Antibody Fv variants against the nucleoid protein Alba

The surface this antibody Fv covers on Alba, a nucleoid protein from Desulfurococcaceae, is one side of a helix, together with part of a second helix and nearby strands and loops. All structures and changes in binding described here come from computation, not measurement.

Target sequence: MSSERVLNVGRKSLDDYIVEVILMFQEGSERVVLKGVGPYISRAVDLYNALVSRMGDSVELVKVGIGSERIKGRMKPFIAIEIRKKY

Starting design: VH: QVQLVQSGAEVKKPGSSVKVSCKASGYTFTNSNINWVRQAPGQGLEYLGIILVFFDATNYNEKFKGRVTITADKSTSTAYMELSSLRSEDTAVYYCARDLLDDNGLGSGEDVWGQGTMVTVSS VL: DVVMTQSPLSLPVTLGQPASISCRSSQSLLVGKLIYYLYWFQQRPGQSPRRLIYQASNRASGVPDRFSGSGSGTDFTLKISRVEAEDVGVYYCMQRPHTELTFGQGTKLEIK

This is the structural model for those sequences.
């Protein structure tokens, strides 16, 4: 079973998240899920686009999930963008 | 022989800046990440930031954002860490440490450390 | 941020006896099902840090087999089966899976 990590997208800069994702791959993760909840959904998409721009052919979109989950008693929408390292 | 050789000790006044160099040899510099870590006298290790040399991309400890800048010069195989607005509590030994990436792009932690650079901040 | 807590902070040991150093993280260091990004470093007096253990239990090249790492989740242990005089120094645990490297406070090992 391949290793997978989840990055919960929040208020950090996109440049910081890009470094975090690259480091996750360098530490042996085969797949990373960019998860954005509520107001951070658009930022998760922005991060995906920035990663593709920075890493080019080194990264591949595996799947995108959408839905809702309960957080602290409230239902919040989310996006989960799964990417993997190519090569 | 793999080495990270740092610049020499510095004495600085409060409010000034210091730039420490870390010259790599014996391996392909772009196949590594360079971490910067400091150690105040009698204290533990504290992370400052990292540069992913291939990508020329940096990440910094939140404590030091706005004061630390890490760069690399691929042509000289040298990483740099600059700390501005120095205070007496910045007195420390500053280390660079490499995380070498294998053929699959995987690192296994900081396997080679520089010798350290003492930075003393005093009036 | 992840907080790494070591115990004890001071560890006097008789030569030839075992030593054990604990490291606890405020968050799980598990990546996927089996990988713990927990590292141990040794710093001898006056020297730069040296990597001992990577990914919780893997001994780095050139490290004597009397050193071993174990643990899971949030609780990790470095063991020295038989302390030698050259083992004097400060030992640090470090975590990586949260991308900002954080170190434990250090454990000073001394020969009593």
């Amino acid at each position: 079973m391949s290793s997978e990590r989840v990055l919960n997208v929040g208020r950090k800069s996109l440049d910081d998240y890009i470094v975090e994702v690259i480091l996750m791959f360098q530490e042996g993760s085969e797949r990373v899920v960019l998860k954005g909840v509520g107001p951070y959904i658009s930022r998760a998409v922005d991060l995906y686009n920035a990663l593709v721009s920075r890493m080019g052919d080194s990264v591949e979109l595996v799947k995108v999930g959408i839905g809702s989950e309960r957080i602290k008693g409230r239902m919040k929408p989310f996006i989960a963008i799964e990417i993997r390292k190519k090569y | 022989q793999v080495q990270l050789v740092q610049s020499g000790a510095e004495v600085k006044k409060p409010g000034s800046s210091v730039k420490v160099s870390c010259k790599a040899s014996g391996y392909t510099f772009t196949n590594s990440n360079i971490n910067w870590v400091r150690q105040a006298p009698g204290q533990g290790l504290e992370y400052l930031g990292i540069i992913l040399v291939f990508f020329d991309a940096t990440n910094y400890n939140e404590k030091f954002k706005g004061r630390v800048t890490i760069t690399a010069d691929k042509s000289t195989s040298t990483a740099y860490m600059e700390l501005s607005s120095l205070r007496s509590e910045d007195t420390a030994v500053y280390y660079c440490a490499r995380d070498l990436l294998d053929d699959n792009g995987l690192g296994s932690g900081e396997d080679v450390w520089g010798q350290g650079t003492m930075v003393t901040v005093s009036s | 941020d992840v907080v790494m807590t070591q115990s004890p902070l001071s560890l006097p040991v008789t030569l030839g006896q075992p030593a054990s150093i604990s490291c606890r993280s405020s968050q799980s260091l598990l990546v996927g099902k089996l990988i713990y990004y927990l590292y141990w470093f040794q710093q001898r007096p006056g020297q730069s840090p040296r990597r001992l253990i990577y990914q919780a239990s893997n001994r780095a090249s050139g490290v004597p087999d009397r050193f071993s790492g174990s643990g899971s989740g949030t609780d990790f242990t470095l063991k020295i089966s038989r302390v030698e005089a050259e083992d004097v120094g400060v030992y640090y645990c470090m975590q990586r899976p949260h991308t900002e490297l954080t170190f434990g406070q250090g454990t000073k090992l001394e020969i009593k």

HC and LC mark the binder's heavy and light chains, and numbering runs sequentially along each chain rather than following an antibody scheme. At the start, CDR-H2 lies against Alba's Val19, Ile22 and Leu23, CDR-H1 and CDR-H3 meet its Gln26, and the light chain reaches its Arg5, Glu20 and Glu27. Each trial is made from and compared with the baseline, the best design so far.

With HC Leu101Asn, the first trial ranks far worse. The leucine, in CDR-H3, rests against Alba's Gln26, whereas the variant cannot be placed reliably on the target. Asparagine is similar in size but polar, which suggests that nonpolar packing matters here.

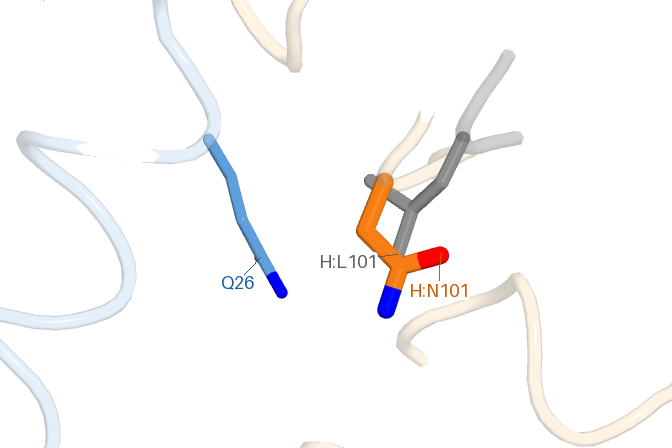
HC Leu101Asn beside Alba's Gln26, with the old side chain in gray, the new one in orange and target residues in blue. These views use one predicted model apiece and draw its polar contacts as dashes; a bond that most other predictions lack is treated as absent in the text.

HC Phe55Asp/LC Tyr37Lys sends computed binding sharply down. The phenylalanine in CDR-H2 contacts Alba's Ile22, while the tyrosine in CDR-L1 lies against Alba's Glu27 and hydrogen-bonds to its backbone. No dependable pose emerges once both rings give way to charged groups, and either replacement could be responsible.

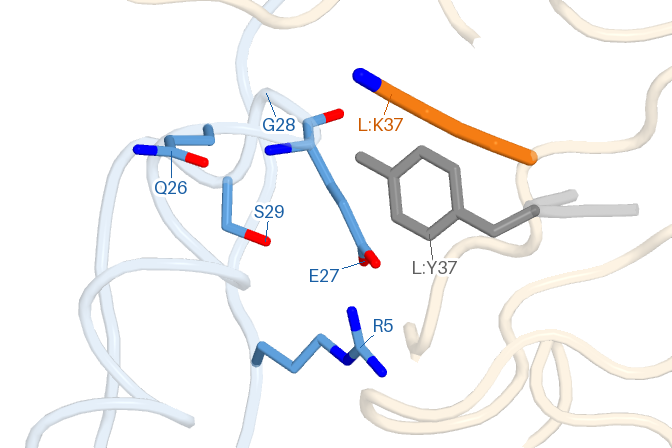
LC Tyr37Lys with Alba's Arg5 and Gln26 to Ser29.

The modelled interface deteriorates greatly with HC Leu52Tyr/HC Leu101His. HC Leu52, in CDR-H2, sits on Alba's Val19, Ile22 and Leu23. Tyrosine may be too bulky there, or histidine too polar beside Alba's Gln26, but the variant's placement is too uncertain to say.

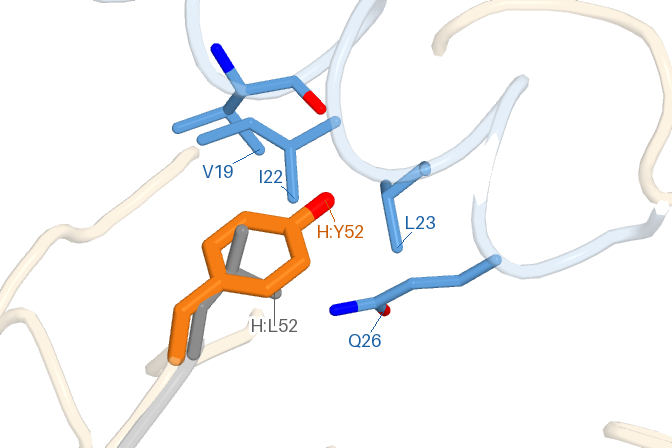
HC Leu52Tyr overlaid on the baseline pose, near Alba's Val19, Ile22 and Leu23.

HC Phe55Trp ranks better and becomes the baseline. Tryptophan keeps the contact with Alba's Ile22 and the backbone hydrogen bond to its Arg54, and now also packs against the target's Arg54, Met55 and Ser58. The larger ring probably helps by spanning the two helices.

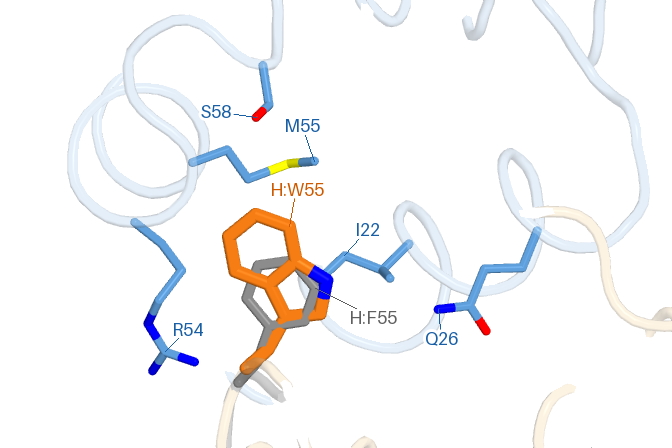
HC Phe55Trp among Alba's Ile22, Arg54, Met55 and Ser58.

Computed binding goes far down with HC Trp55Asp/HC Leu106Asp. The tryptophan's broad contact surface is removed, along with a CDR-H3 leucine that meets Alba's Gln26 in the starting design, and no convincing complex results. Short, charged aspartates are likely poor substitutes for packing residues, though their effects are not separated.

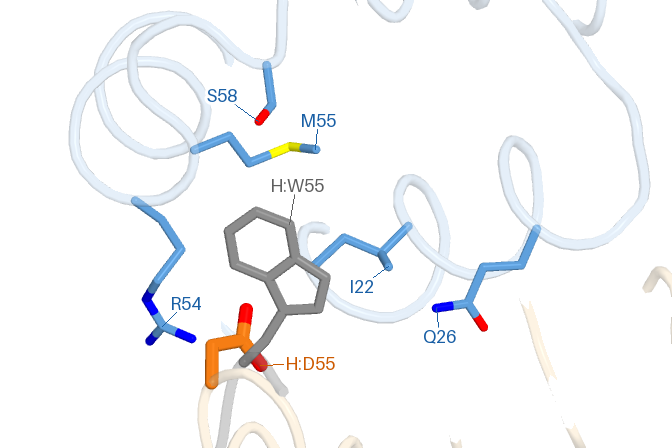
HC Trp55Asp superimposed on the baseline pose, with Alba's Ile22, Arg54, Met55 and Ser58.

HC Leu101Asn/LC Lys33Arg ranks much worse. The asparagine still meets Alba's Gln26, while the arginine in CDR-L1 only grazes Alba's Ser2, where lysine packs. The pose shifts, breaking the backbone hydrogen bonds from HC Trp55 to Alba's Arg54 and from HC Gly107 to Alba's Gln26, and parting LC Thr99 from Alba's Leu23. Given the first trial, the asparagine may be enough to explain this.

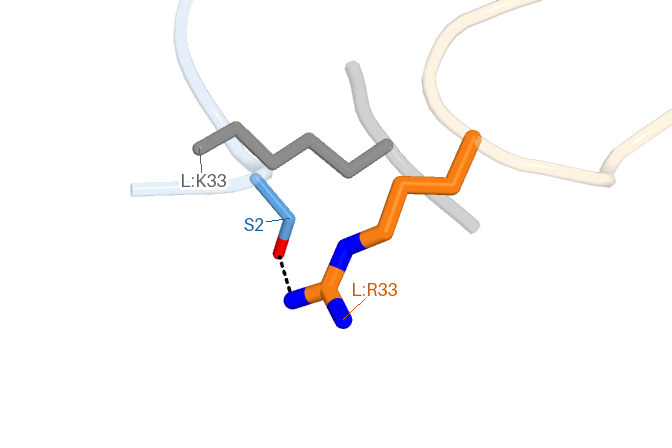
LC Lys33Arg next to Alba's Ser2.

With HC Ala57Leu/HC Gly107Ser the modelled interface improves, and both replacements enter the baseline. In CDR-H2, alanine hardly reaches Alba's Val19 and Arg54, whereas leucine packs against both. In CDR-H3, serine retains glycine's backbone-to-backbone hydrogen bond with Alba's Gln26 and adds packing there. This trial alone cannot apportion the gain.

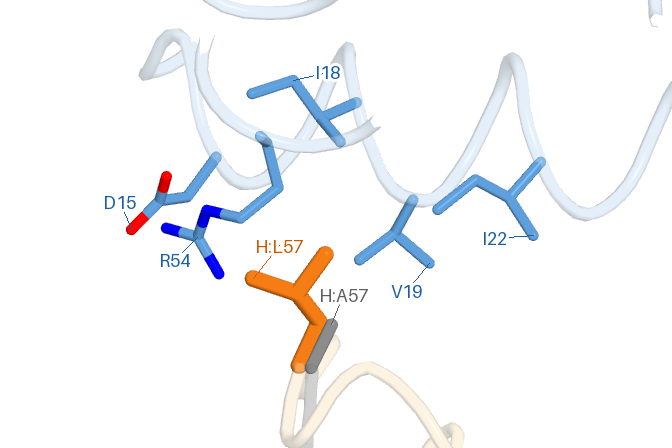
HC Ala57Leu with Alba's Ile18, Val19, Ile22 and Arg54.

HC Leu57Phe ranks about level, so leucine stays. The ring keeps Alba's Arg54 but exchanges its Val19 for Ile18 and Ile22, and HC Leu106 picks up a contact with Alba's Gln26. One set of hydrophobic contacts seems about as useful as the other.

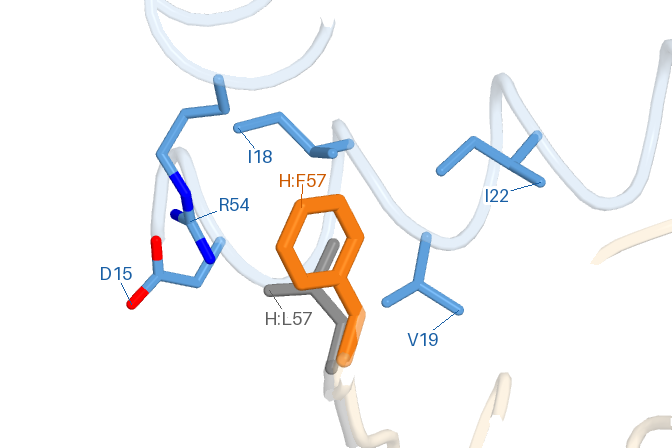
HC Leu57Phe near Alba's Ile18, Val19, Ile22 and Arg54.

Computed binding goes down with HC Asn33Gln. Both amides hydrogen-bond from CDR-H1 to Alba's Gln26, so the contacts do not explain the loss. The longer side chain may simply fit less comfortably.

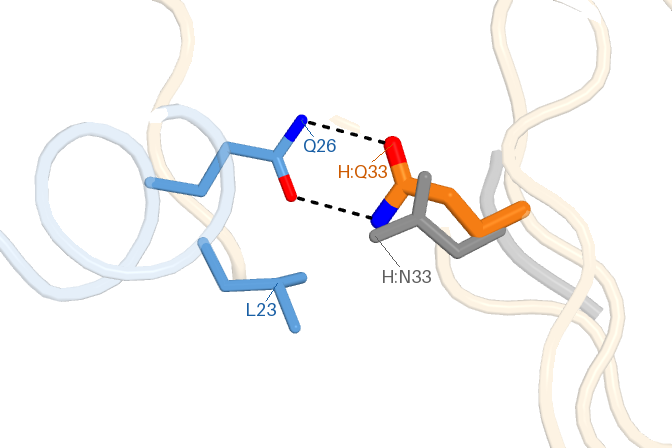
HC Asn33Gln beside Alba's Leu23 and Gln26.

HC Leu57Arg/LC Lys33Thr makes the modelled interface deteriorate severely. The leucine lies on Alba's Val19 and Arg54, the lysine has no consistent target contact in this baseline, and the variant has no reliable pose. A positive charge beside Alba's Arg54 is a plausible cause, though it is not tested alone.

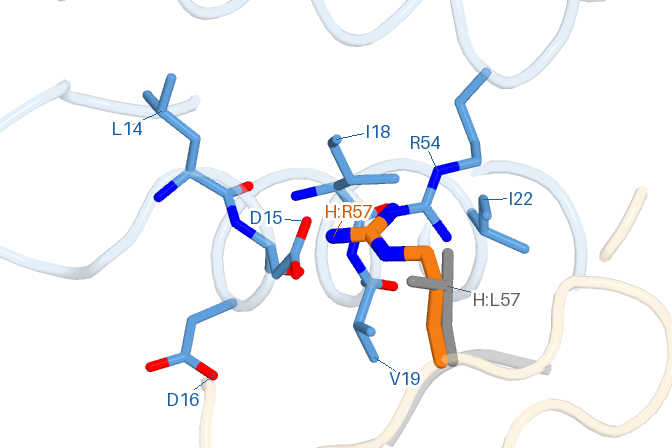
HC Leu57Arg laid over the baseline pose, near Alba's Ile18, Val19, Ile22 and Arg54.

The pair HC Asn33Tyr/HC Trp55Glu ranks far worse. It replaces the amide bonded to Alba's Gln26 with a bulky ring, and the tryptophan on Alba's Ile22 and Met55 with an acid. The binder's position becomes uncertain, perhaps through crowding, lost packing or both.

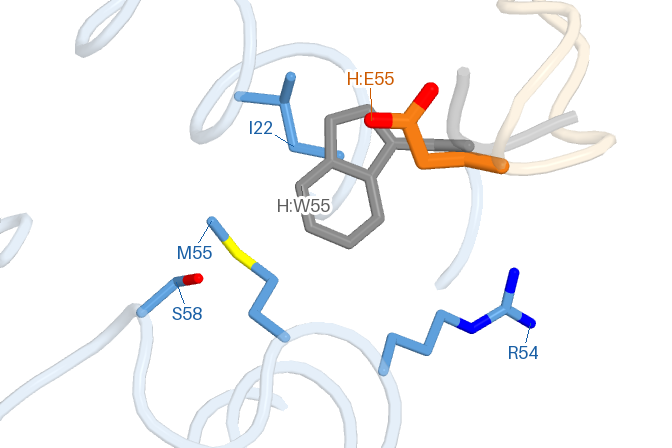
HC Trp55Glu with Alba's Ile22, Arg54, Met55 and Ser58.

LC Thr99Tyr leaves computed binding about the same and is not kept. Threonine, in CDR-L3, touches Alba's Glu20. Tyrosine also reaches the target's Leu23 and Met24 and hydrogen-bonds to its Arg5. Why these added contacts bring no benefit is unclear.

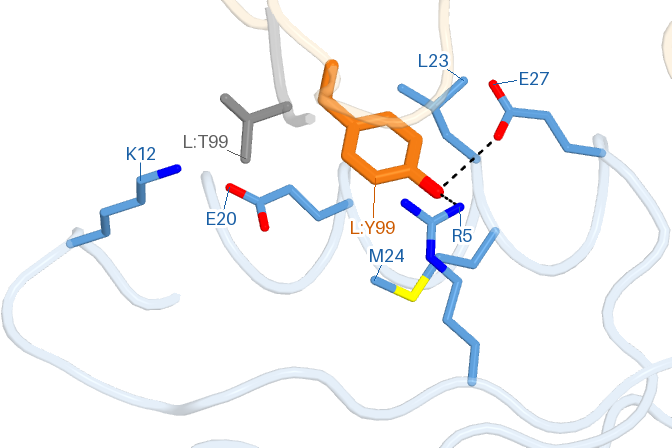
LC Thr99Tyr among Alba's Arg5, Glu20, Leu23 and Met24.

The ranking hardly moves with HC Asn59Arg, and the baseline stands. This CDR-H2 position loses its hydrogen bond to Alba's Asp16 but stays against Alba's Val19, suggesting that the bond is dispensable.

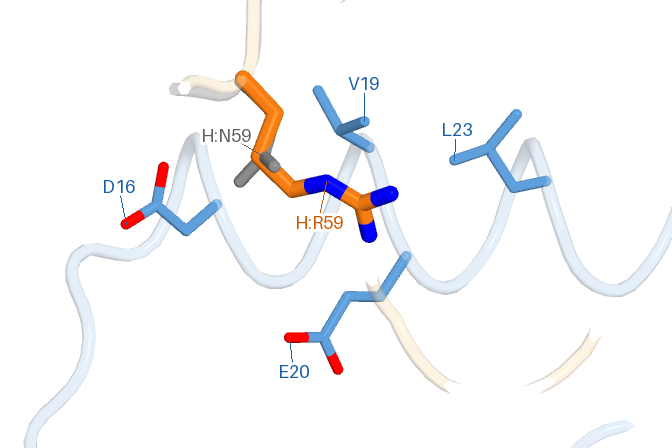
HC Asn59Arg beside Alba's Asp16, Val19, Glu20 and Leu23.

With HC Asp56Asn/HC Leu101Arg, computed binding goes steeply down. HC position 56, in CDR-H2, only brushes Alba's Arg54 before and after, and arginine meets Alba's Gln26 as leucine does, so the contacts leave the drop unexplained. Removing an acid near Alba's Arg54 or adding a base near its Lys85 could be electrostatically unfavorable.

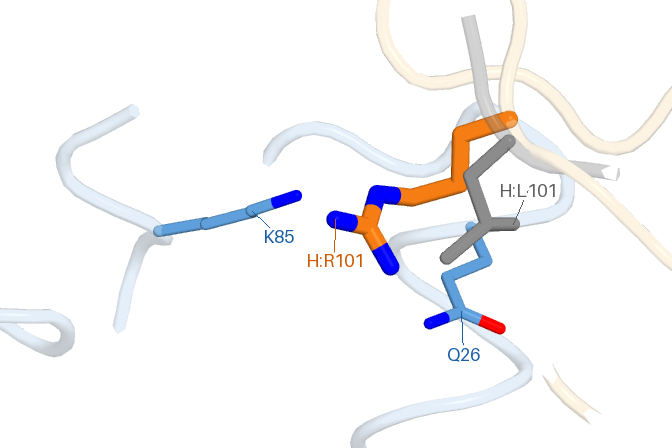
HC Leu101Arg with Alba's Gln26 and Lys85.

HC Ser107Gly ranks about the same, so serine remains. Glycine keeps the backbone hydrogen bond with Alba's Gln26 and gives up the packing, while HC Leu106 gains contact with that residue. Since this undoes half of HC Ala57Leu/HC Gly107Ser at no clear cost, HC Leu57 probably accounts for that pair's gain.

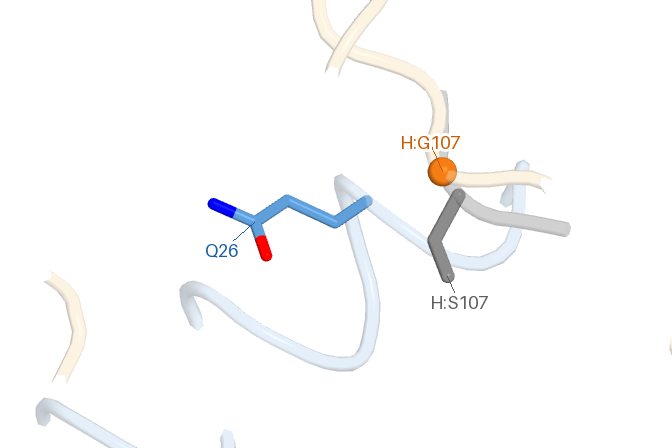
HC Ser107Gly next to Alba's Gln26.

The modelled interface improves with LC Pro97Leu/LC Thr99Ala, and both CDR-L3 replacements are carried forward. Leucine preserves the backbone hydrogen bond to Alba's Arg5 and adds packing against it, while alanine trades threonine's packing on Alba's Glu20 for a backbone hydrogen bond. In CDR-L1, LC Ile35 now meets Alba's Gly28, LC Tyr39 bonds to Alba's Glu27, and LC Tyr37 switches its hydrogen bond from that residue's backbone to Alba's Ser29. The gain may reflect this wider resettling, and neither replacement can be credited alone.

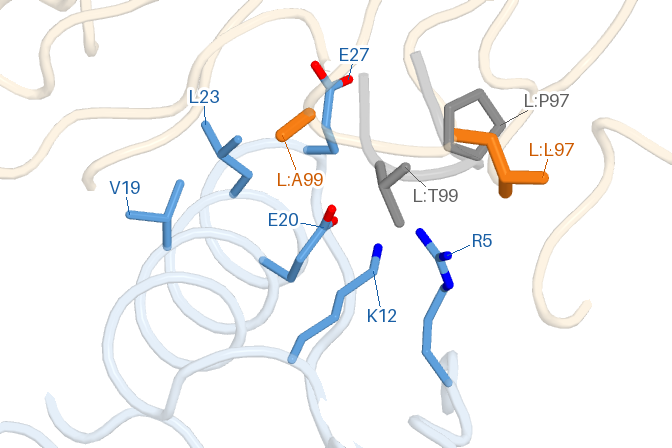
LC Pro97Leu/LC Thr99Ala with Alba's Arg5, Glu20, Leu23 and Glu27.

The best design overall carries HC Phe55Trp/HC Ala57Leu/HC Gly107Ser/LC Pro97Leu/LC Thr99Ala. It ranks far better than the start, and its interface is predicted with confidence.

Final design: VH: QVQLVQSGAEVKKPGSSVKVSCKASGYTFTNSNINWVRQAPGQGLEYLGIILVFWDLTNYNEKFKGRVTITADKSTSTAYMELSSLRSEDTAVYYCARDLLDDNGLSSGEDVWGQGTMVTVSS VL: DVVMTQSPLSLPVTLGQPASISCRSSQSLLVGKLIYYLYWFQQRPGQSPRRLIYQASNRASGVPDRFSGSGSGTDFTLKISRVEAEDVGVYYCMQRLHAELTFGQGTKLEIK

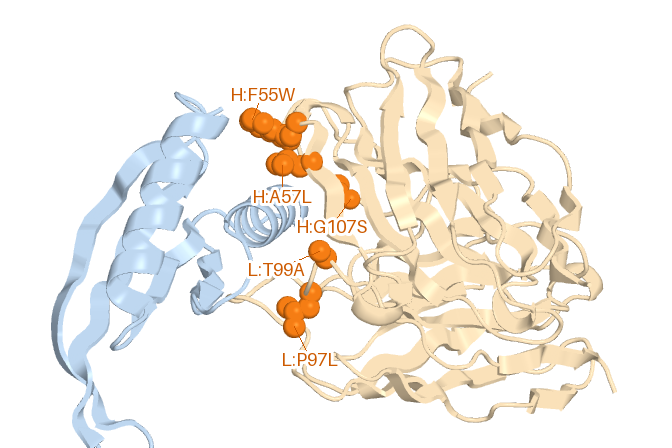
The whole final complex, with Alba in pale blue, the binder in pale orange and side chains that differ from the start as orange spheres.

Against this target, the predictions favor hydrophobic CDR-H2 side chains over Alba's Val19, Ile22 and Leu23, extending toward its Arg54 and Met55. That means leucine retained at HC 52, tryptophan at HC 55, and leucine or phenylalanine at HC 57. Around Alba's Gln26, they favor the short amide of HC Asn33, the nonpolar HC Leu101, and a backbone hydrogen bond from glycine or serine at HC 107. On the light chain, they favor LC Leu97 and LC Ala99 together against Alba's Arg5 and Glu20, with CDR-L1 tyrosines meeting Alba's Glu27 and Ser29. Arginine at HC 59 and tyrosine at LC 99 are tolerated without gain.

The clearest things to avoid are asparagine at HC 101 and a longer amide at HC 33. Acids at HC 55 or 106, arginine at HC 57 or 101, histidine at HC 101, lysine at LC 37 and tyrosine at HC 33 or 52 are also suspect, though each appears only alongside another replacement.